Scientist: The target is a putative zinc ribbon domain-containing protein from Bacillota.

Its sequence: MEKVSMCQSCSLPFNEEHAHFIVKEADGSQSIYCTNCYKDGKFLQPNLTMEEMIEMLVPILGRSLGEEKAREELSRVIPTLERWRKENKGLRNP

The starting minibinder: QHPLLKVAKTKQIAIFMGMHYIYMLYELVKEKGVNLKKEVREAEKEFEKKVEELKDEKDDEKFKEAMQDVFERLDKVDDEILNN

A model of the two together, with the target as the first chain:
Amino acid sequence: MEKVSMCQSCSLPFNEEHAHFIVKEADGSQSIYCTNCYKDGKFLQPNLTMEEMIEMLVPILGRSLGEEKAREELSRVIPTLERWRKENKGLRNP
Amino acid sequence: QHPLLKVAKTKQIAIFMGMHYIYMLYELVKEKGVNLKKEVREAEKEFEKKVEELKDEKDDEKFKEAMQDVFERLDKVDDEILNN
């Protein structure tokens, strides 16, 4: 698995100082998900939809960017992440 | 009650909100180029310590009440970054 610069569920940036927040996979490799989203092979909020993830993050990023810009940025990034991209894979098999 | 805690209906979501706030503060410090990384790290350690102290607290509202002061600490760090 390629190293990623952000959590593939919530877009949380992965920094060297927060390496301990990156989940360790069962095979010993570094996860693509953060401990805030993923534990023991499962998402902590498994029924959360992509849009709900975006809306939960808007007030956080909106504190510095404003909500309009935060929503624009999250709407661009979140759909590209591995957790949410699974729906697009289904569309490739017509 | 802190606005981010009001949105959080469960202990798990409250932790989610606080950790994302901390990560945003690290990104803001880097983006603005201010020398406040230590303040963010200290607030992060305080947040993590509080979560560990409350790991057995099962009442969501009691957990959120106990977390008010660490969320307010994050606000103070946020304000300090923005005022630099």

Colleague: The structures and outcomes all come from computer prediction, with nothing measured.

Scientist: Is asparagine in place of the binder's Lys37 a favourable change for binding?

Colleague: It is predicted to be neutral, so Lys37 stays. The lysine, on helix 3, forms a salt bridge with target Glu17, whereas the shorter, uncharged asparagine only grazes target His18. Either the bridge is worth little, or new contacts elsewhere compensate, such as a hydrogen bond from binder Tyr23 to the backbone of target Pro13.

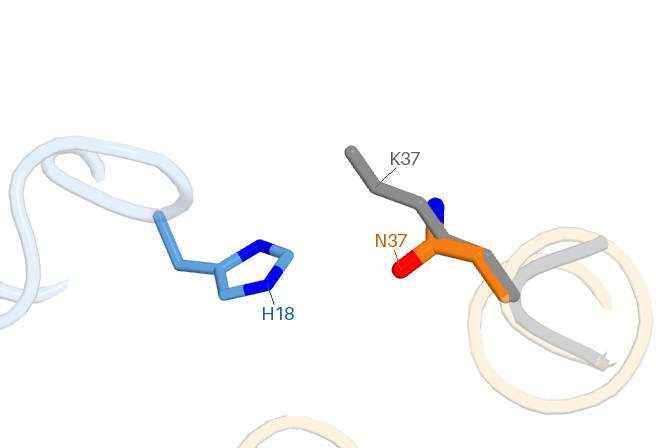
Asparagine in place of Lys37 near target His18, with the old binder laid onto the new pose, the old side chain gray, the new one orange and target residues blue. Only one of the repeated predictions is pictured each time, with dashes for its possible hydrogen bonds; the discussion ignores those that don't recur across predictions.

Scientist: Does leucine in place of binder Arg41 raise binding?

Colleague: It doesn't; predicted binding is flat, and we keep the starting design. Neither side chain makes a lasting contact with the target from this helix 3 position, which probably explains why exchanging a charge for a hydrophobic group matters so little.

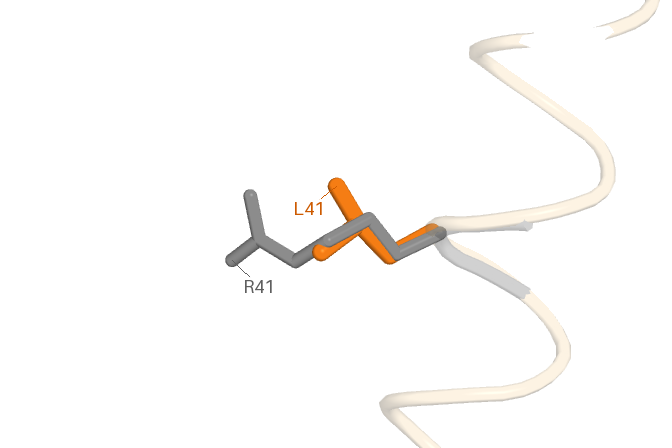
Leucine in place of Arg41, with the old binder laid onto the new pose and no target residue near enough to draw.

Scientist: What about phenylalanine in place of binder Tyr26: tighter, looser or the same?

Colleague: The same, as modelled, so Tyr26 stays. Both rings rest against target His18 from helix 2. The mutation removes only the hydroxyl, which appears dispensable here.

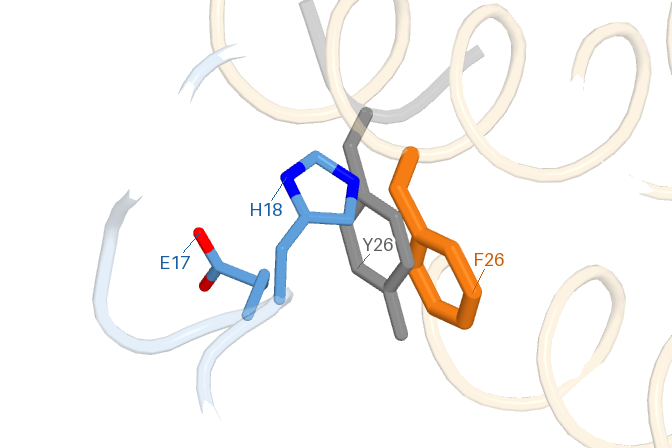
Phenylalanine in place of Tyr26, with target Glu17 and His18.

Scientist: Would the variant with glutamate in place of binder Met24 improve on our starting design?

Colleague: Yes, it is a predicted improvement and becomes the best design so far. Methionine on helix 2 lies against target Ile60 and Arg63, while glutamate meets target Leu61. Binder Tyr23 gains packing and a hydrogen bond with target Pro13, but binder Phe16 and His20 lose their hydrogen bonds to target Asn36. The benefit may come from a shift in how the helix sits, since a charged side chain is no obvious match for leucine.

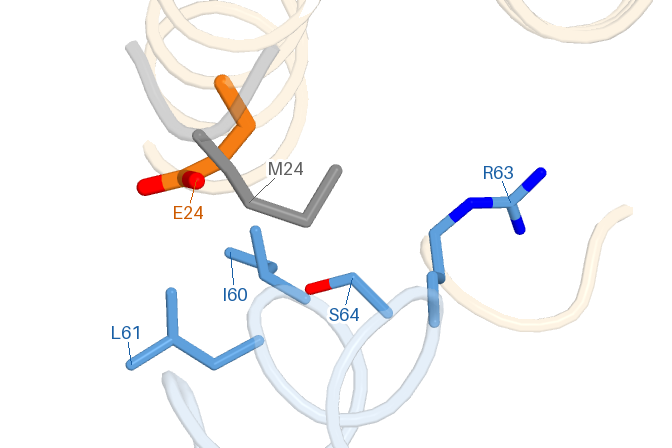
Glutamate in place of Met24, with target Ile60, Leu61, Arg63 and Ser64.

Scientist: With Glu24 carried forward, is asparagine in place of binder Glu44 favourable?

Colleague: No, it is predicted to be strongly unfavourable, and Glu44 stays. The glutamate reaches from helix 3 to hydrogen bond with the target's His20. Asparagine is shorter and lacks the charge, so it may fail to hold that partner. The variant has no reliable bound structure, however, leaving the explanation uncertain.

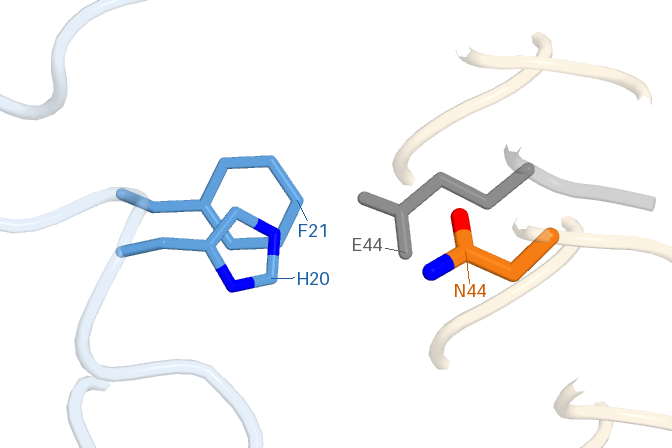
Asparagine in place of Glu44, with target His20 and Phe21.

Scientist: Say whether methionine in place of binder Ile13 raises binding.

Colleague: It does in the prediction, and Met13 joins Glu24 in the best design so far. Both side chains contact target Met56 from helix 2, but the longer, unbranched methionine may adapt to that surface more easily. Binder His20 also recovers its hydrogen bond to target Asn36, which could contribute.

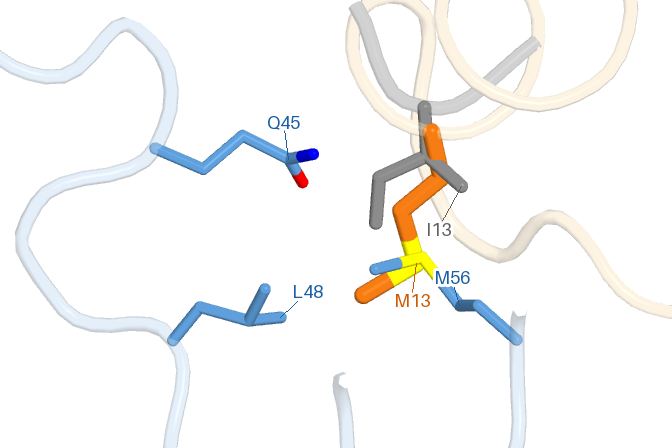
Methionine in place of Ile13, with target Gln45, Leu48 and Met56.

Scientist: Give me a verdict on leucine in place of binder Met17: tighter, looser or the same?

Colleague: Looser, as computed, so we keep Met17. Either residue touches target Met56 and Ile60, but with leucine, binder His20 loses contact with target Asn36 and binder Tyr23 loses its hydrogen bond to target Pro13. Other contacts form, apparently without compensating. Leucine's branch may change how helix 2 rests on the target.

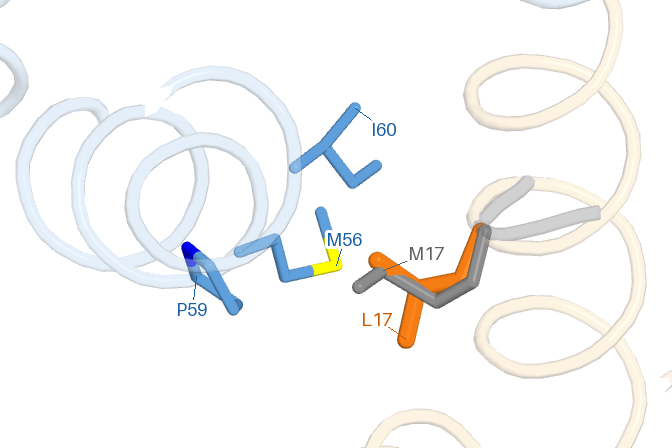
Leucine in place of Met17, with target Met56, Pro59 and Ile60.

Scientist: Would switching to the variant with lysine in place of binder Leu82 be an improvement?

Colleague: No, it is predicted to be a lateral move, and we don't adopt this variant. Leu82, on helix 4, has no consistent target contact. Lysine brings a positive charge near target Arg63, also positive, with no evident net cost, perhaps because its flexible tip can turn toward water.

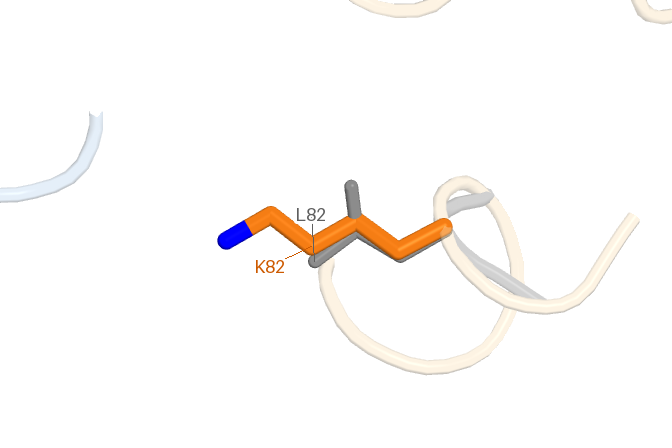
Lysine in place of Leu82, with no target residue near enough to draw.

Scientist: Could you say whether isoleucine in place of the binder's His20 is favourable?

Colleague: It is very unfavourable in the model, so His20 stays. From helix 2, histidine nestles against target Cys10, Leu12, Asn36, Leu57 and Ile60 and hydrogen bonds to Asn36. Isoleucine keeps most of those neighbours but cannot make that bond, and both it and binder Phe16 lose touch with target Leu57. The site seems to suit a flat, polar ring much better than a branched hydrocarbon.

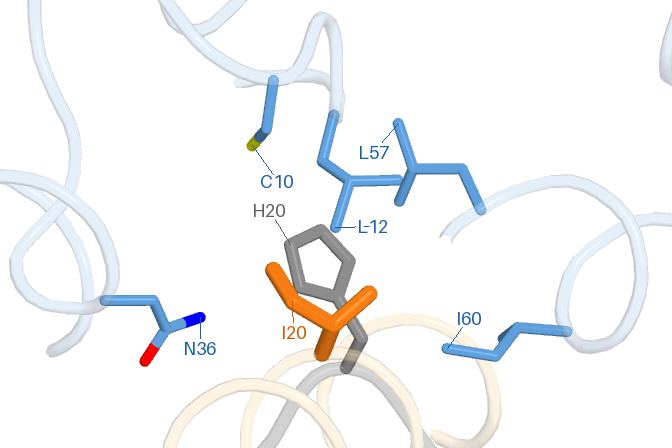
Isoleucine in place of binder His20, with target Cys10, Leu12, Asn36, Leu57 and Ile60.

Scientist: Does asparagine in place of binder Tyr23 raise binding?

Colleague: It doesn't; it lowers predicted binding sharply, and we keep Tyr23. This helix 2 tyrosine spreads across target Leu12, Pro13, His18 and Phe21 and hydrogen bonds to the Pro13 backbone. Asparagine retains only Leu12 and His18, and is probably too small and polar to cover the patch. Binder His20 also parts from target Asn36.

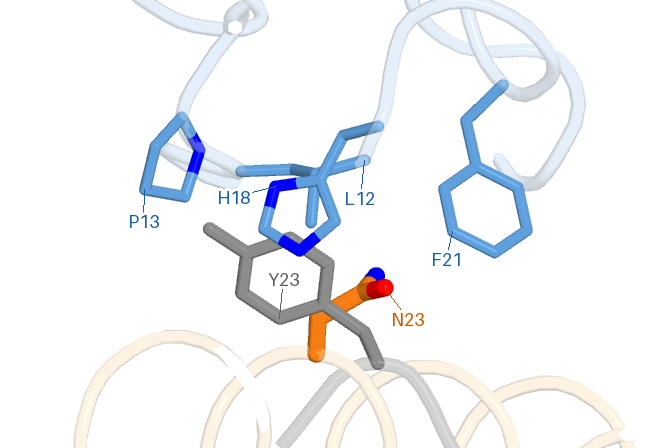
Asparagine in place of Tyr23, with target Leu12, Pro13, His18 and Phe21.

Scientist: Is binding tighter, looser or the same with isoleucine in place of binder Tyr21?

Colleague: About the same, by prediction, so Tyr21 remains. Tyrosine on helix 2 leans on target Arg63 and hydrogen bonds to it. Isoleucine gives up the bond but touches both Arg63 and target Ile60. That added hydrophobic contact may offset the lost bond and several contacts lost elsewhere.

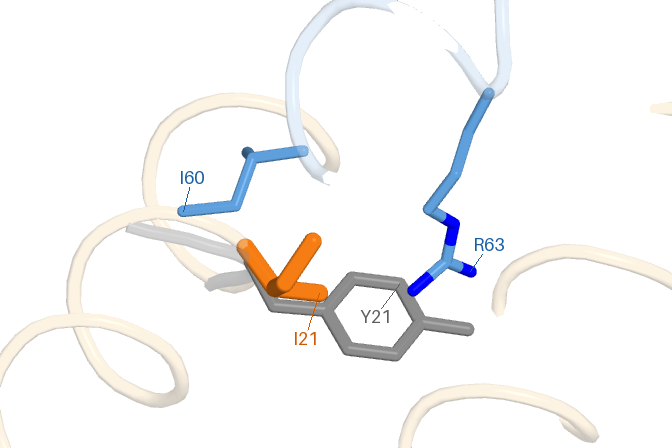
Isoleucine in place of Tyr21, with target Ile60 and Arg63.

Scientist: Would a binder with both asparagine in place of Met19 and lysine in place of Leu82 improve on the best design so far?

Colleague: No, the computed result is a lateral change, and we leave the pair aside. Asn19, on helix 2, keeps methionine's contact with target Asn36 and adds a hydrogen bond, while Lys82 bonds to the backbone of target Arg63. Meanwhile binder His20 loses target Cys10 and Asn36, so gains and losses may cancel.

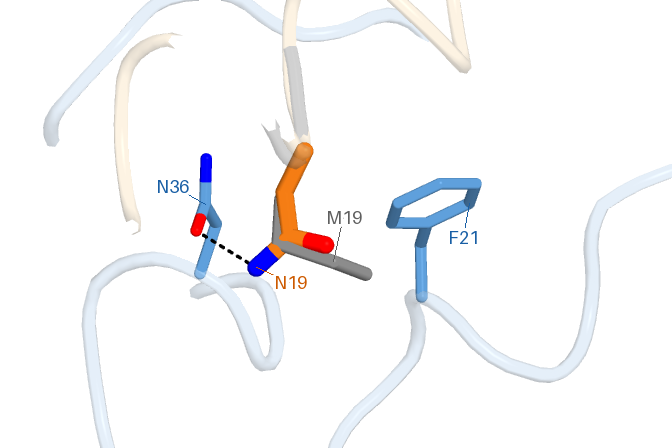
Asparagine in place of Met19, with target Phe21 and Asn36.

Scientist: Is leucine in place of binder Tyr23 a favourable mutation?

Colleague: No, it is predicted to be unfavourable, and tyrosine stays. Leucine holds target Leu12 and Phe21 but loses target His18 and Pro13, including the backbone hydrogen bond. The penalty is smaller than with asparagine, suggesting that hydrophobic bulk does part of tyrosine's job, while its reach and hydroxyl add more.

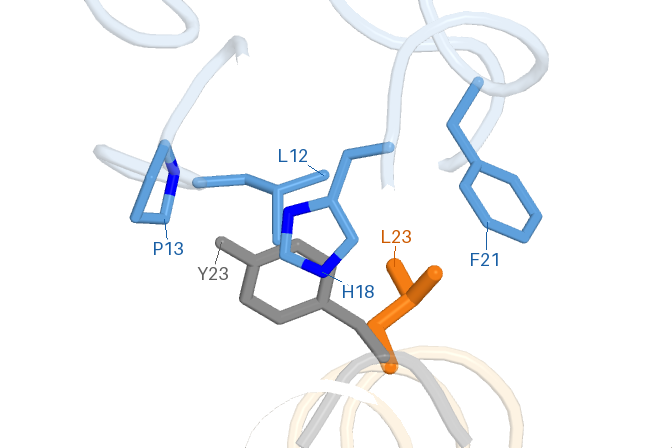
Leucine in place of Tyr23, with target Leu12, Pro13, His18 and Phe21.

Scientist: Tell me whether tyrosine in place of binder Phe16 raises binding.

Colleague: It doesn't; modelled binding falls, so we retain Phe16. Its ring extends from helix 2 among target Cys10, Asn36, Met53, Met56 and Leu57. Tyrosine loses the Met53 contact, and binder His20 loses its hydrogen bond to target Asn36. The added hydroxyl is probably hard to accommodate in this largely hydrophobic pocket.

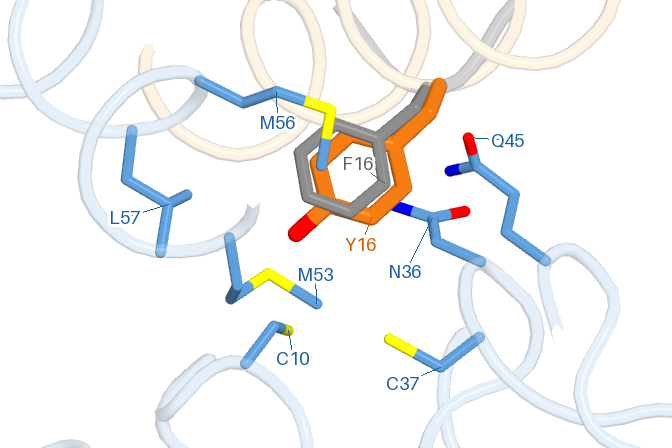
Tyrosine in place of Phe16, with target residues including Cys10, Asn36, Met53, Met56 and Leu57.

Scientist: Now take methionine in place of binder Glu24, together with lysine in place of binder Leu82. Tighter, looser or the same?

Colleague: Tighter, in the prediction, so the best design so far now carries Met13, Met24 and Lys82. Glu24 only brushes target Ile60 and Leu61 in the preceding design, whereas methionine settles against both. Lys82 hydrogen bonds to target Ser64 and the backbone of target Arg63, despite the nearby like charge. Binder Phe16 also exchanges target Cys10, Asn36 and Leu57 for Cys37, Gln45 and Leu48.

Lys82 alone is neutral beside Glu24, and glutamate beats methionine in the starting design. The preference at position 24 therefore seems to depend on the rest of the binder, and the gain is best credited to the combination.

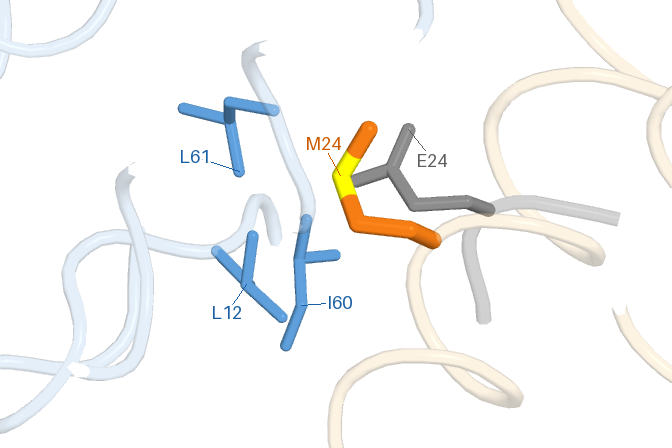
Methionine in place of Glu24, with target Leu12, Ile60 and Leu61.

Scientist: In that design, is asparagine in place of binder Met19 favourable?

Colleague: No, here it is computed to be unfavourable, and Met19 stays. Methionine already touches target Asn36 and bonds to it through the backbone, so asparagine's hydrogen bond to the same residue may add little. Binder Phe16 also returns to target Cys10 and Asn36, leaving Cys37, Gln45 and Leu48. Disturbing that arrangement could explain why a mutation tolerated in the earlier pair is costly here.

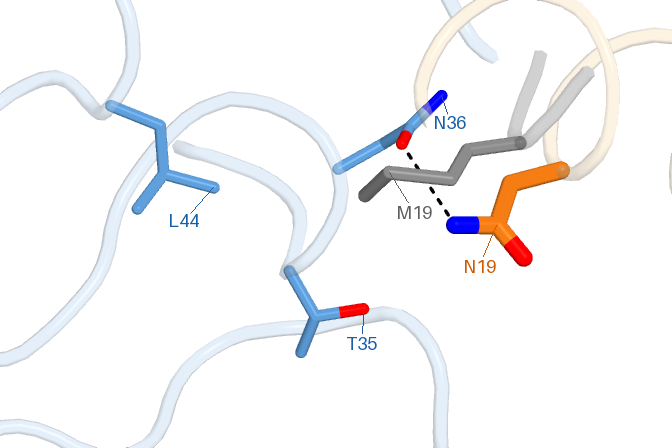
Asparagine in place of Met19, with target Thr35, Asn36 and Leu44.

Scientist: Would we improve the binder with isoleucine in place of Met24 and arginine in place of Glu44?

Colleague: No, that is a large predicted setback, and neither is kept. Isoleucine preserves the contacts with target Ile60 and Leu61. Arginine lies against target His20 without glutamate's hydrogen bond, and binder Leu4 loses target Ile60. The earlier asparagine result makes position 44 a plausible cause, but this variant cannot separate the two mutations.

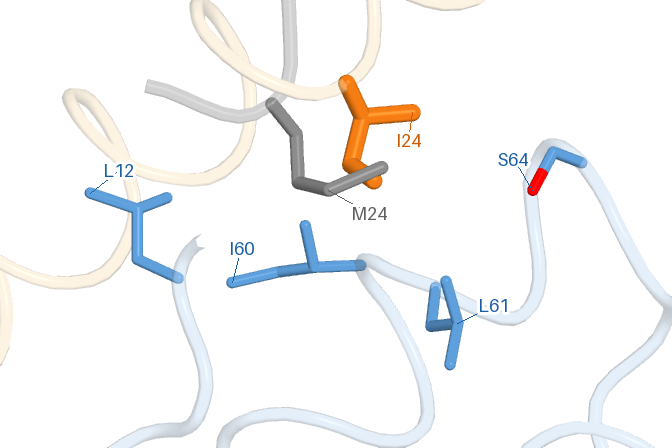
Isoleucine in place of Met24, with target Leu12, Ile60, Leu61 and Ser64.

Scientist: Does phenylalanine in place of binder Met24 raise binding?

Colleague: It doesn't; it is expected to lower it, so Met24 stays. The ring meets target Arg63 instead of Ile60 and Leu61, and binder Phe16 leaves target Cys37, Gln45 and Leu48. A bulky, rigid ring may not fit where flexible methionine or glutamate can.

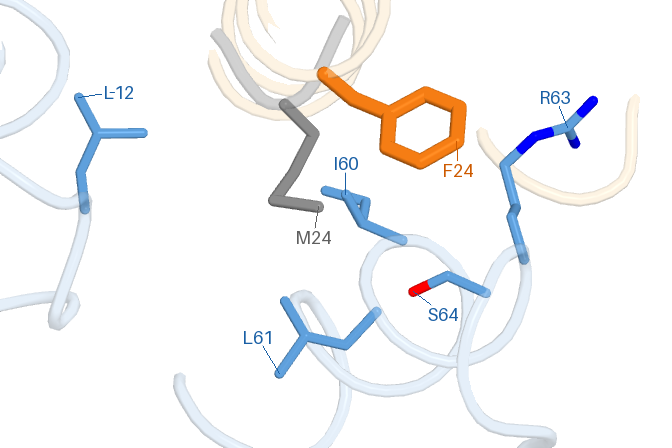
Phenylalanine in place of Met24, with target Leu12, Ile60, Leu61, Arg63 and Ser64.

Scientist: What is your verdict on isoleucine in place of binder Phe16: tighter, looser or the same?

Colleague: Looser, as modelled, and Phe16 stays. Isoleucine keeps target Cys37, Gln45 and Met56 and picks up Cys10, but misses Leu48 and Met53. Tyrosine also loses target Met53, which suggests that this pocket prefers a side chain both large and nonpolar.

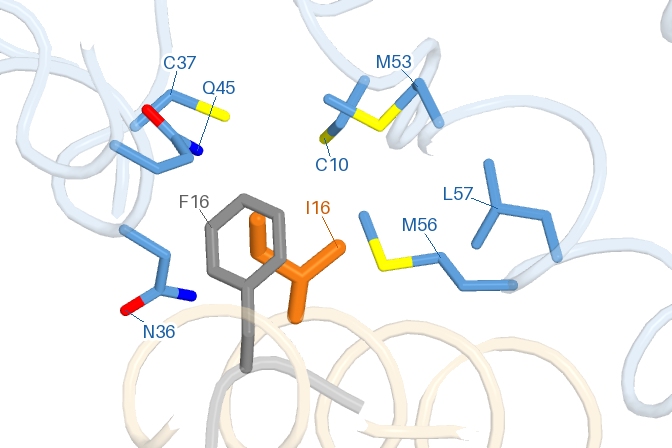
Isoleucine in place of Phe16, with target residues including Cys10, Cys37, Gln45, Met53 and Met56.

Scientist: Which design is best overall?

Colleague: The binder with methionine in place of Ile13 and lysine in place of Leu82, with its original Met24 restored. Its predicted binding is far better than the starting design's, and its interface is modelled with confidence.

Its sequence: QHPLLKVAKTKQMAIFMGMHYIYMLYELVKEKGVNLKKEVREAEKEFEKKVEELKDEKDDEKFKEAMQDVFERLDKVDDEIKNN

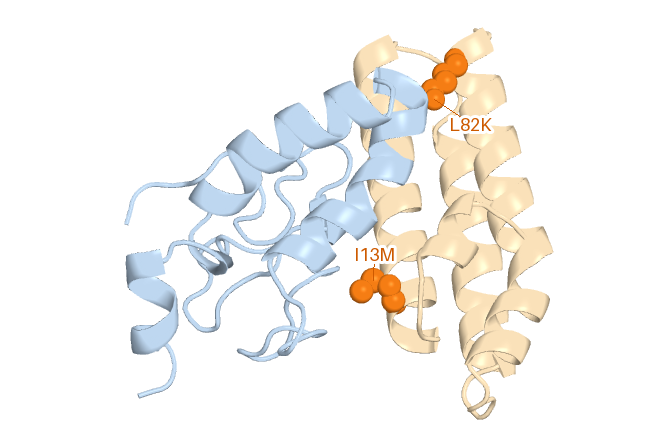
The whole final complex, with the target pale blue, the binder pale orange and the side chains that differ from the start as orange spheres.

Scientist: What does this target want from a binder?

Colleague: The predictions favour an interface carried by binder helix 2. They prefer flexible methionines at 13 and 17 against target Met56, phenylalanine at 16 reaching target Met53, methionine at 19 and histidine at 20 beside target Asn36, and tyrosine at 23 covering target Leu12 and Phe21 while bonding to the Pro13 backbone. From helix 3, they favour glutamate at 44 facing the target's His20. Methionine at 24, against target Ile60 and Leu61, does well in combination with lysine at 82, near target Arg63 and Ser64.

Binder positions 21, 26, 37 and 41 tolerate the mutations tried. The predictions argue against replacing the binder's rings at 16, 20 or 23 with non-aromatic side chains, adding a hydroxyl at 16, branching at 17, placing a bulky ring at 24 or giving up Glu44.